User: Which surface does this nanobody cover on its target, a DUF1828 domain-containing protein from Streptococcus pneumoniae?

Target: MTVTDDGYTIWNLSINNIDVTKKGRRQDIFNSLLHFNGFDLHDGAIERTTGKEHLGQVIHDMTQLLMNVYDFI

Starting binder: QVQLVETGGGLVQPGGSLRLSCAASGFTFHIGLMGWARQVPGKGLEWVSYIISEGGIYYQDSVKGRFTISRDNAKSTVYLQMNSLKPEDTAVYYCATFSLDEDLGGFHFSWGQGTQVTVSS

Structure prediction before any mutation:
């Protein structure tokens, strides 16, 4: 079962003139935040796939990740 | 697509109370998380509280004991009871959800438009 932001985070950053998809410091920080928290980027969407028994933890972890992205970027 | 409508914001004096409501509409088959974030002036977005349907309830340390989150699953609605309000609670409060989309698969995140809460003498 996949937990995804549907690309909303990258899209929302882009309409505020912040592009984390271009090579540079912002991309490095963004990718590090995702990687450290166990999330992948797929077609512009932040995702993680998990079994049902871990679903609550993954939803919690993504929820915290999204705020960290807005904080550091 | 899920739509979120926040209500209950307004102006209150320090020590006062407000109750925020957020109703999810549109396709709301299964909601994995409902909760609240806020944009405090001079600070970034921060989580306030949320309920995870197969987990627990989260509260930010600064609101523990003063705010209470609750959920009405039949109405797909989350409430935030805010007591003992302080000026530093002044913010735009946003509702958020993760909901299951059976066509796309998995749990998908959504934000509301926000409601202003102002705590001032």
């Amino acid at each position: 079962m996949t937990v995804t932001d549907d690309g909303y985070t990258i899209w929302n950053l882009s309409i505020n003139n912040i592009d984390v998809t271009k090579k540079g410091r912002r991309q490095d920080i963004f990718n590090s935040l995702l990687h450290f928290n166990g999330f992948d980027l797929h077609d512009g969407a932040i995702e993680r796939t998990t079994g049902k028994e871990h679903l609550g933890q993954v939803i919690h972890d993504m929820t915290q990740l999204l705020m960290n992205v807005y904080d550091f970027i | 697509q899920v739509q979120l409508v926040e209500t209950g914001g307004g102006l209150v004096q320090p020590g006062g109370s407000l109750r925020l409501s957020c109703a999810a509409s549109g396709f709301t088959f299964h909601i994995g998380l409902m909760g609240w974030a806020r944009q405090v002036p001079g600070k970034g977005l921060e989580w306030v509280s949320y309920i995870i349907s197969e987990g627990g309830i989260y509260y930010q340390d600064s609101v523990k004991g003063r705010f209470t989150i609750s959920r009405d699953n039949a109405k797909s609605t989350v409430y935030l009871q805010m007591n003992s309000l302080k000026p530093e609670d002044t913010a735009v409060y946003y509702c958020a959800t993760f909901s299951l989309d059976e066509d796309l698969g998995g749990f998908h995140f959504s934000w509301g438009q926000g409601t202003q809460v102002t705590v001032s003498s």

Model: It covers the target's first strand, M1 to T4, the acidic loop residues D5 and D6, and a largely hydrophobic helical face including L55, I59, T63 and M67. The binder's CDR3 pairs with the strand, backbone to backbone. Numbering is sequential along each chain, without an antibody scheme. All structures and outcomes here are computed, and none is measured.

User: Does the binder with F107V and F109L bind more tightly than the start?

Model: Yes, it is predicted to, and it becomes the running best. In CDR3, V107 keeps the backbone hydrogen bonds to target T2 and T4 and adds packing against V3. L109 still pairs with T4 but no longer reaches target L66. Smaller hydrophobic side chains may fit better beside the strand, though this round cannot separate the two.

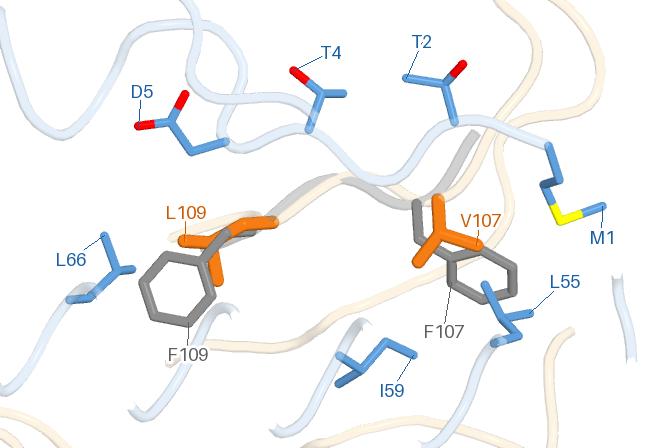
F107V and F109L near target M1, T2, T4, D5, L55, I59 and L66, with old side chains gray, new ones orange and target residues blue. The close-ups each come from a single predicted structure, whose polar contacts are dashed; the description keeps to bonds found in a majority of the models.

User: Is a variant adding G56T and H108R a weaker or stronger partner?

Model: Stronger, the predictions suggest, so both carry forward. In CDR3, R108 replaces histidine's hydrogen bond to target D6 with a salt bridge, a plausible source of the gain, since T56 in CDR2 makes no lasting contact. Binder L104 and G105 also engage target T2.

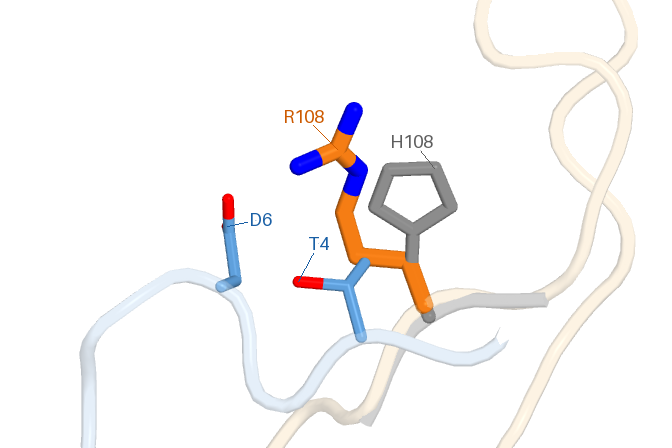
H108R beside target T4 and D6.

User: Imagine the running best with only G105K changed. How would its affinity compare?

Model: Predicted affinity is lower. The backbone hydrogen bond to target T2 survives, so the contacts don't explain it. Glycine may allow a CDR3 shape that lysine disfavors.

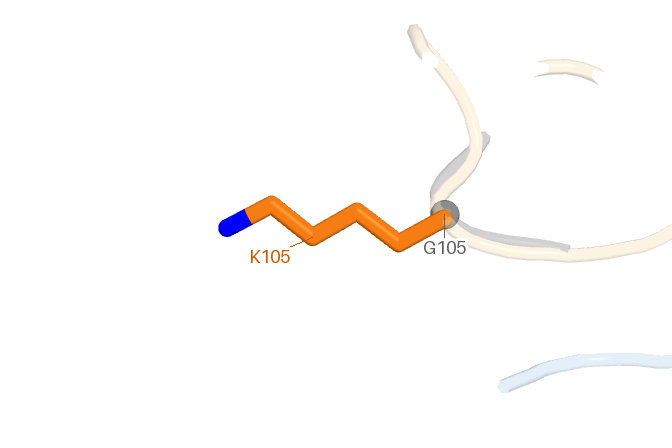
G105K, with no target residue close enough to draw.

User: How would you categorise F98P, L104T and V107I together?

Model: Strongly affinity-reducing in the prediction, with no reliable placement on the target. Proline removes the CDR3 ring that lies against target V3, I59 and M62 and may distort the backbone, but any of the three mutations could contribute.

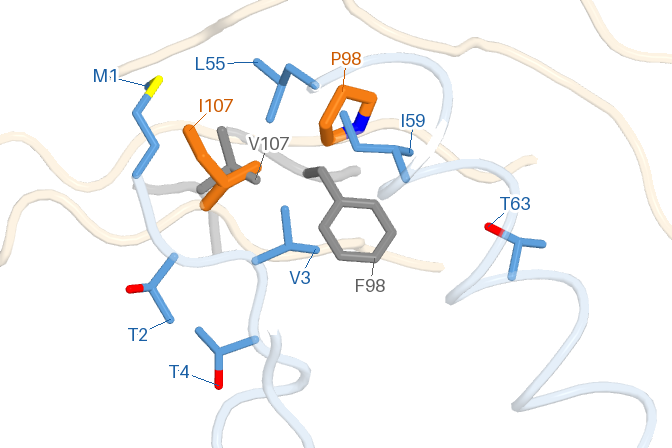
V107I and F98P near target M1 to T4, L55, I59 and T63.

User: What does L104R do to affinity?

Model: It lowers the computed affinity. Leucine rests against target T2, whereas arginine finds no steady partner. The salt bridge from binder R108 to target D6 also disappears, suggesting that the disturbance spreads along CDR3.

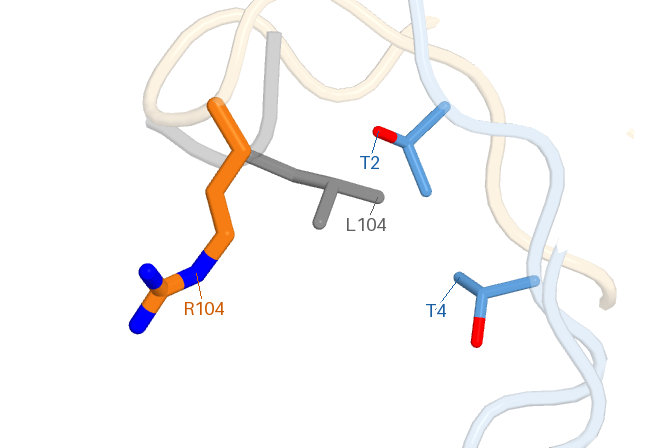
L104R beside target T2 and T4.

User: Would you keep or drop Y50L with F98M?

Model: Drop it; predicted binding suffers badly, and the bound arrangement is uncertain. Leucine cannot make the side-chain hydrogen bonds that CDR2's Y50 offers target H60 and T63, and methionine replaces the well-packed F98 ring. Either loss could matter.

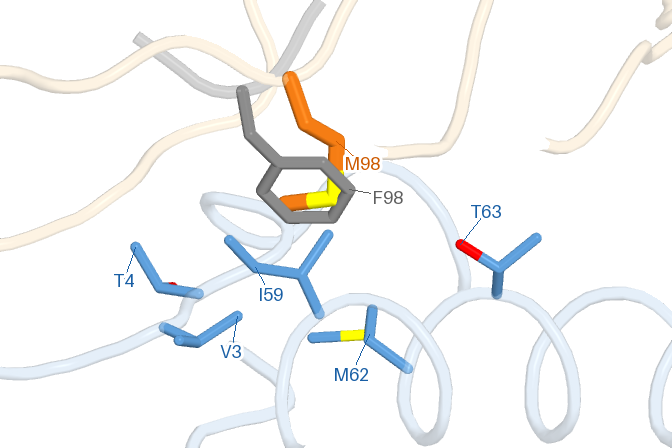
F98M among target V3, T4, I59, M62 and T63.

User: Does the L109F variant bind more tightly than the running best?

Model: No; modelled binding is far weaker. L109 pairs with target T4 and touches D5, but restoring phenylalanine leaves no dependable complex to inspect. This suggests that leucine contributes to the first round's gain.

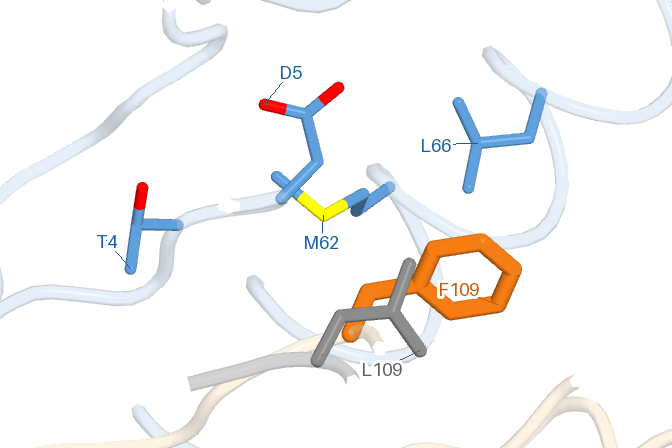
L109F near target T4, D5, M62 and L66.

User: Do H30G, G32L and G106V make a weaker or stronger partner?

Model: Stronger, by prediction, and this is the new running best. In CDR1, L32 packs against target I59, which glycine only grazes, while position 30 still has no steady contact. V106 in CDR3 merely brushes target M1 and T2, as before. Binder E102 also gains a salt bridge to target K52. Covering the hydrophobic I59 may help, but no mutation is isolated.

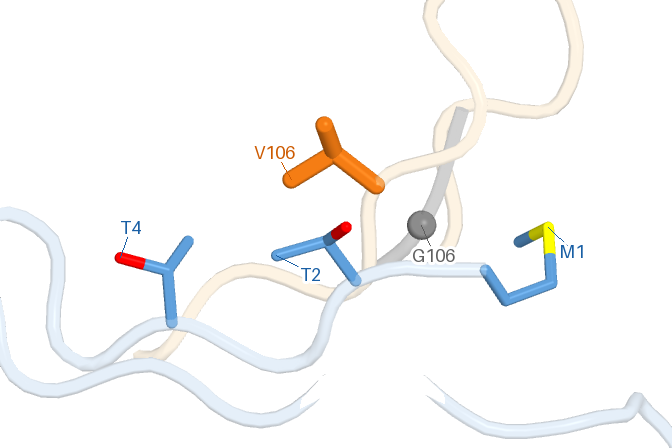
G106V beside target M1, T2 and T4.

User: Suppose only V107N is changed. How would affinity compare?

Model: It is expected to be much lower, and no convincing complex emerges. Valine nestles among target V3, L55 and I59. Asparagine is similar in size but polar, and burying its amide there is probably costly.

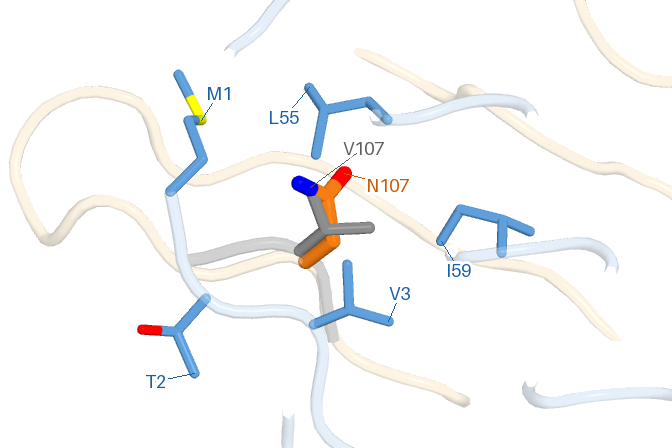
V107N among target M1, T2, V3, L55 and I59.

User: Is the combination G105M, V107L and R108F affinity-enhancing, reducing or neutral?

Model: Strongly reducing, as modelled. F108 gives up the salt bridge to target D6, and L107 loses target L55, although M105 gains packing on target M1. Placing an uncharged ring beside the acidic loop is one likely cost.

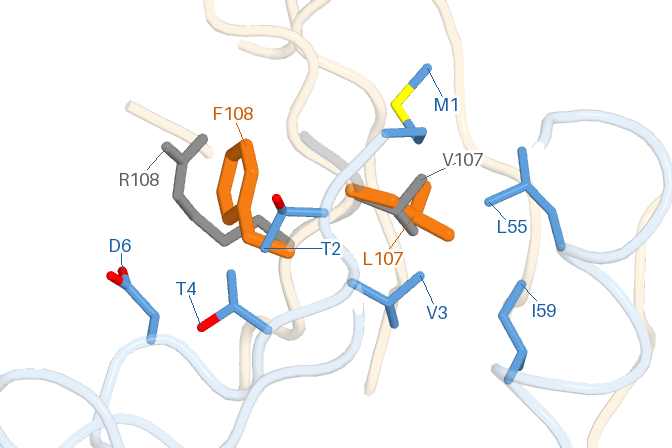
V107L and R108F near target M1 to T4, D6, L55 and I59.

User: What do I52V, G105N and R108S do to affinity?

Model: They lower it in the prediction. Serine is short and neutral, so the salt bridge to target D6 goes, again pointing to a role for R108. N105 keeps its backbone bond to target T2, and binder position 52 has no stable contact either way.

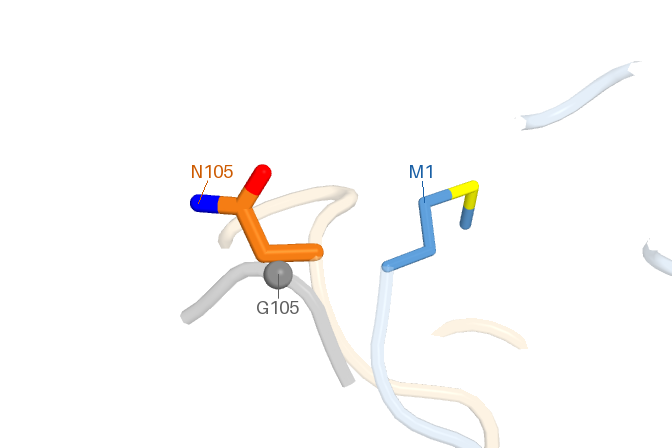
G105N beside target M1.

User: Would you keep L33W with F98L?

Model: Drop it; computed binding falls sharply. In CDR1, W33 only skims target I59, where leucine packs. L98 retains I59 but loses target V3, M62 and T63. Extra bulk at one position apparently cannot replace the ring removed at the other.

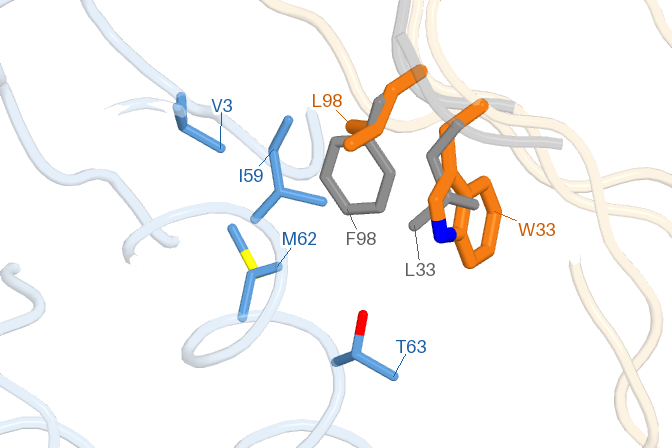
F98L and L33W near target V3, I59, M62 and T63.

User: Does a variant with L32Y and V107N bind more tightly?

Model: No; it is predicted to bind far more weakly, with no trustworthy docked structure. Both replaced residues touch target I59. V107N is damaging enough alone, so this round says little about tyrosine at binder position 32.

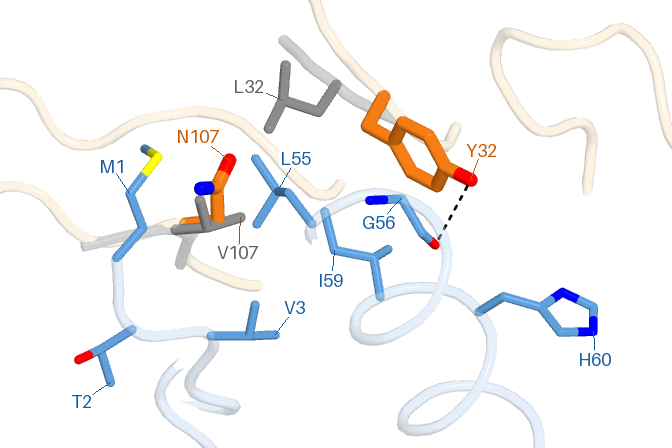
V107N and L32Y near target M1 to V3, L55, G56, I59 and H60.

User: Is the F98Y and S99D variant a weaker or stronger partner?

Model: Weaker, it appears from the modelling. Y98 keeps most of the ring's packing and hydrogen-bonds to target T63, while D99, like serine, has no steady contact. The new bond may not repay burying a hydroxyl, or the added charge may be unfavorable.

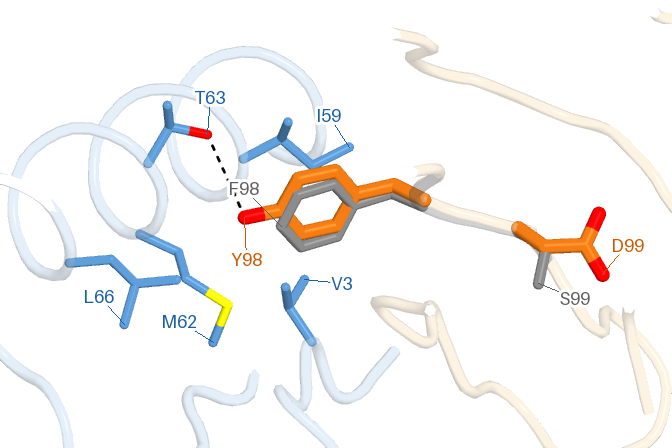
F98Y and S99D near target V3, I59, M62, T63 and L66.

User: Picture the running best with L32V and S110D. How does its affinity compare?

Model: It is predicted to be lower. The shorter V32 hardly reaches target I59, and binder L33 loses that contact too. In CDR3, D110 replaces a noncontacting serine with a negative charge near target D6. Poorer packing and repulsion could both contribute.

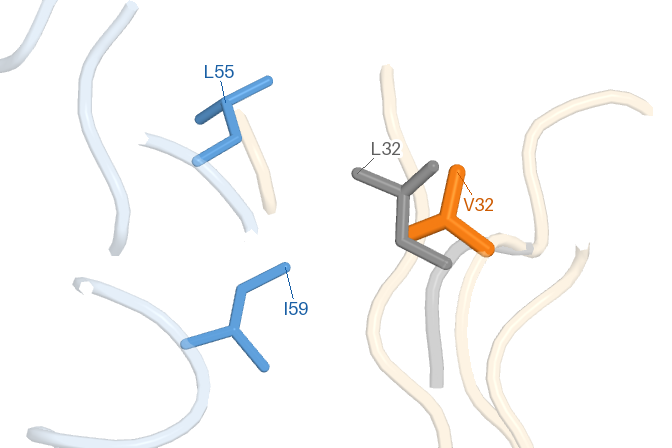
L32V beside target L55 and I59.

User: How would you categorise L109F on the present running best?

Model: Strongly affinity-reducing again, by prediction. F109 keeps the backbone bond to target T4 and reaches L66, but neighboring binder R108 loses its packing on target T4 and D6. The larger ring may gain its contact by displacing that neighbor.

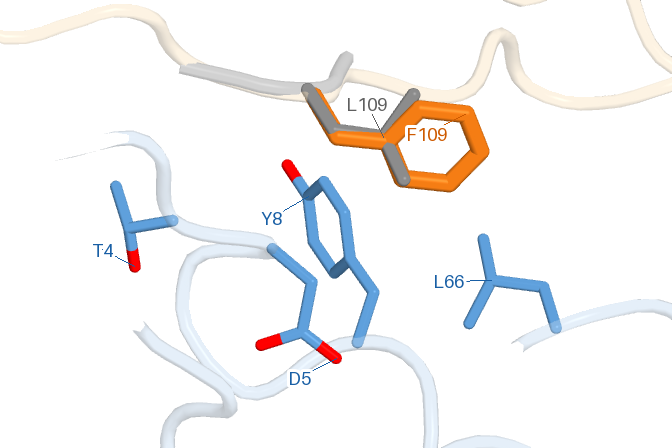
L109F near target T4, D5, Y8 and L66.

User: What do Y58R and G105R do to affinity?

Model: They lower modelled affinity. In CDR2, position 58 trades a glancing contact with target M67 for one with H60. R105 keeps the backbone bond to target T2, but binder L100 and E102 lose target M1 and K52, respectively. Replacing glycine may again unsettle the loop.

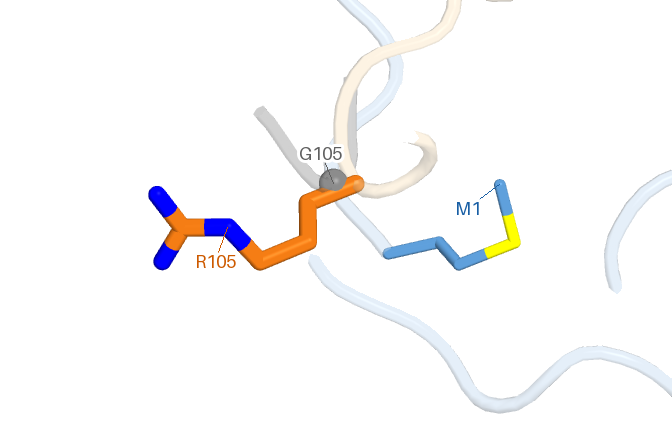
G105R beside target M1.

User: Would you keep or drop I52F?

Model: Keep it; predicted binding improves. Isoleucine at this CDR2 position makes no lasting contact, whereas phenylalanine lies against target G56 and I59. Glycine's lack of a side chain probably leaves room on the helix for a flat ring.

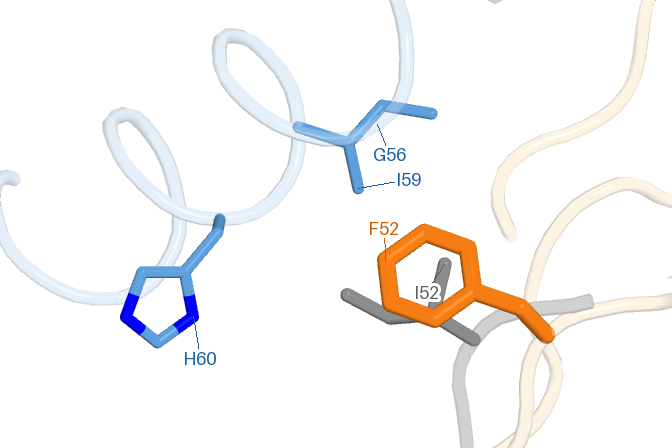
I52F beside target G56, I59 and H60.

User: Which design is best overall?

Model: The one carrying H30G, G32L, I52F, G56T, G106V, F107V, H108R and F109L. It is predicted to bind far better than the start, with a confidently modelled interface.

Final binder: QVQLVETGGGLVQPGGSLRLSCAASGFTFGILLMGWARQVPGKGLEWVSYIFSEGTIYYQDSVKGRFTISRDNAKSTVYLQMNSLKPEDTAVYYCATFSLDEDLGVVRLSWGQGTQVTVSS

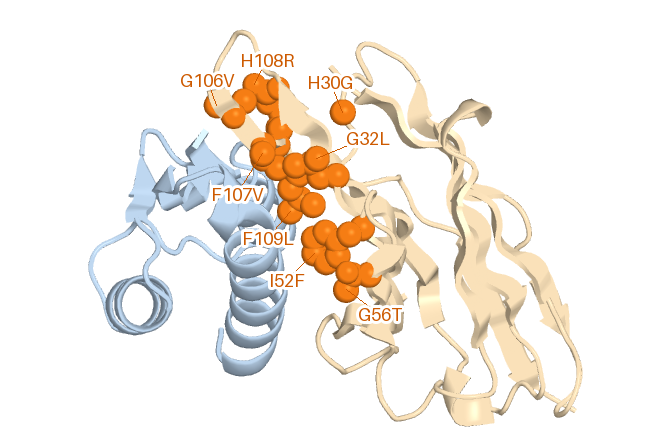
The whole final complex, with the target pale blue, the binder pale orange and side chains that differ from the start as orange spheres.

User: What does this target want from a binder?

Model: The predictions favor a CDR3 that pairs with target T2 and T4 through the backbones of binder positions 105, 107 and 109. They prefer glycine at 105, a compact hydrophobic valine at 107, arginine at 108 facing target D6, and leucine at 109.

On the helix, they favor nonpolar cover around target I59 from binder L32, L33, F52 and F98, alongside hydrogen bonds from W47 and Y50 to target T63.

They disfavor asparagine at binder position 107, phenylalanine at 109, and positive residues at 104 or 105. Less certainly, since these changes come only in combinations, they argue against replacing F98 or R108, or placing an acidic side chain near target D6.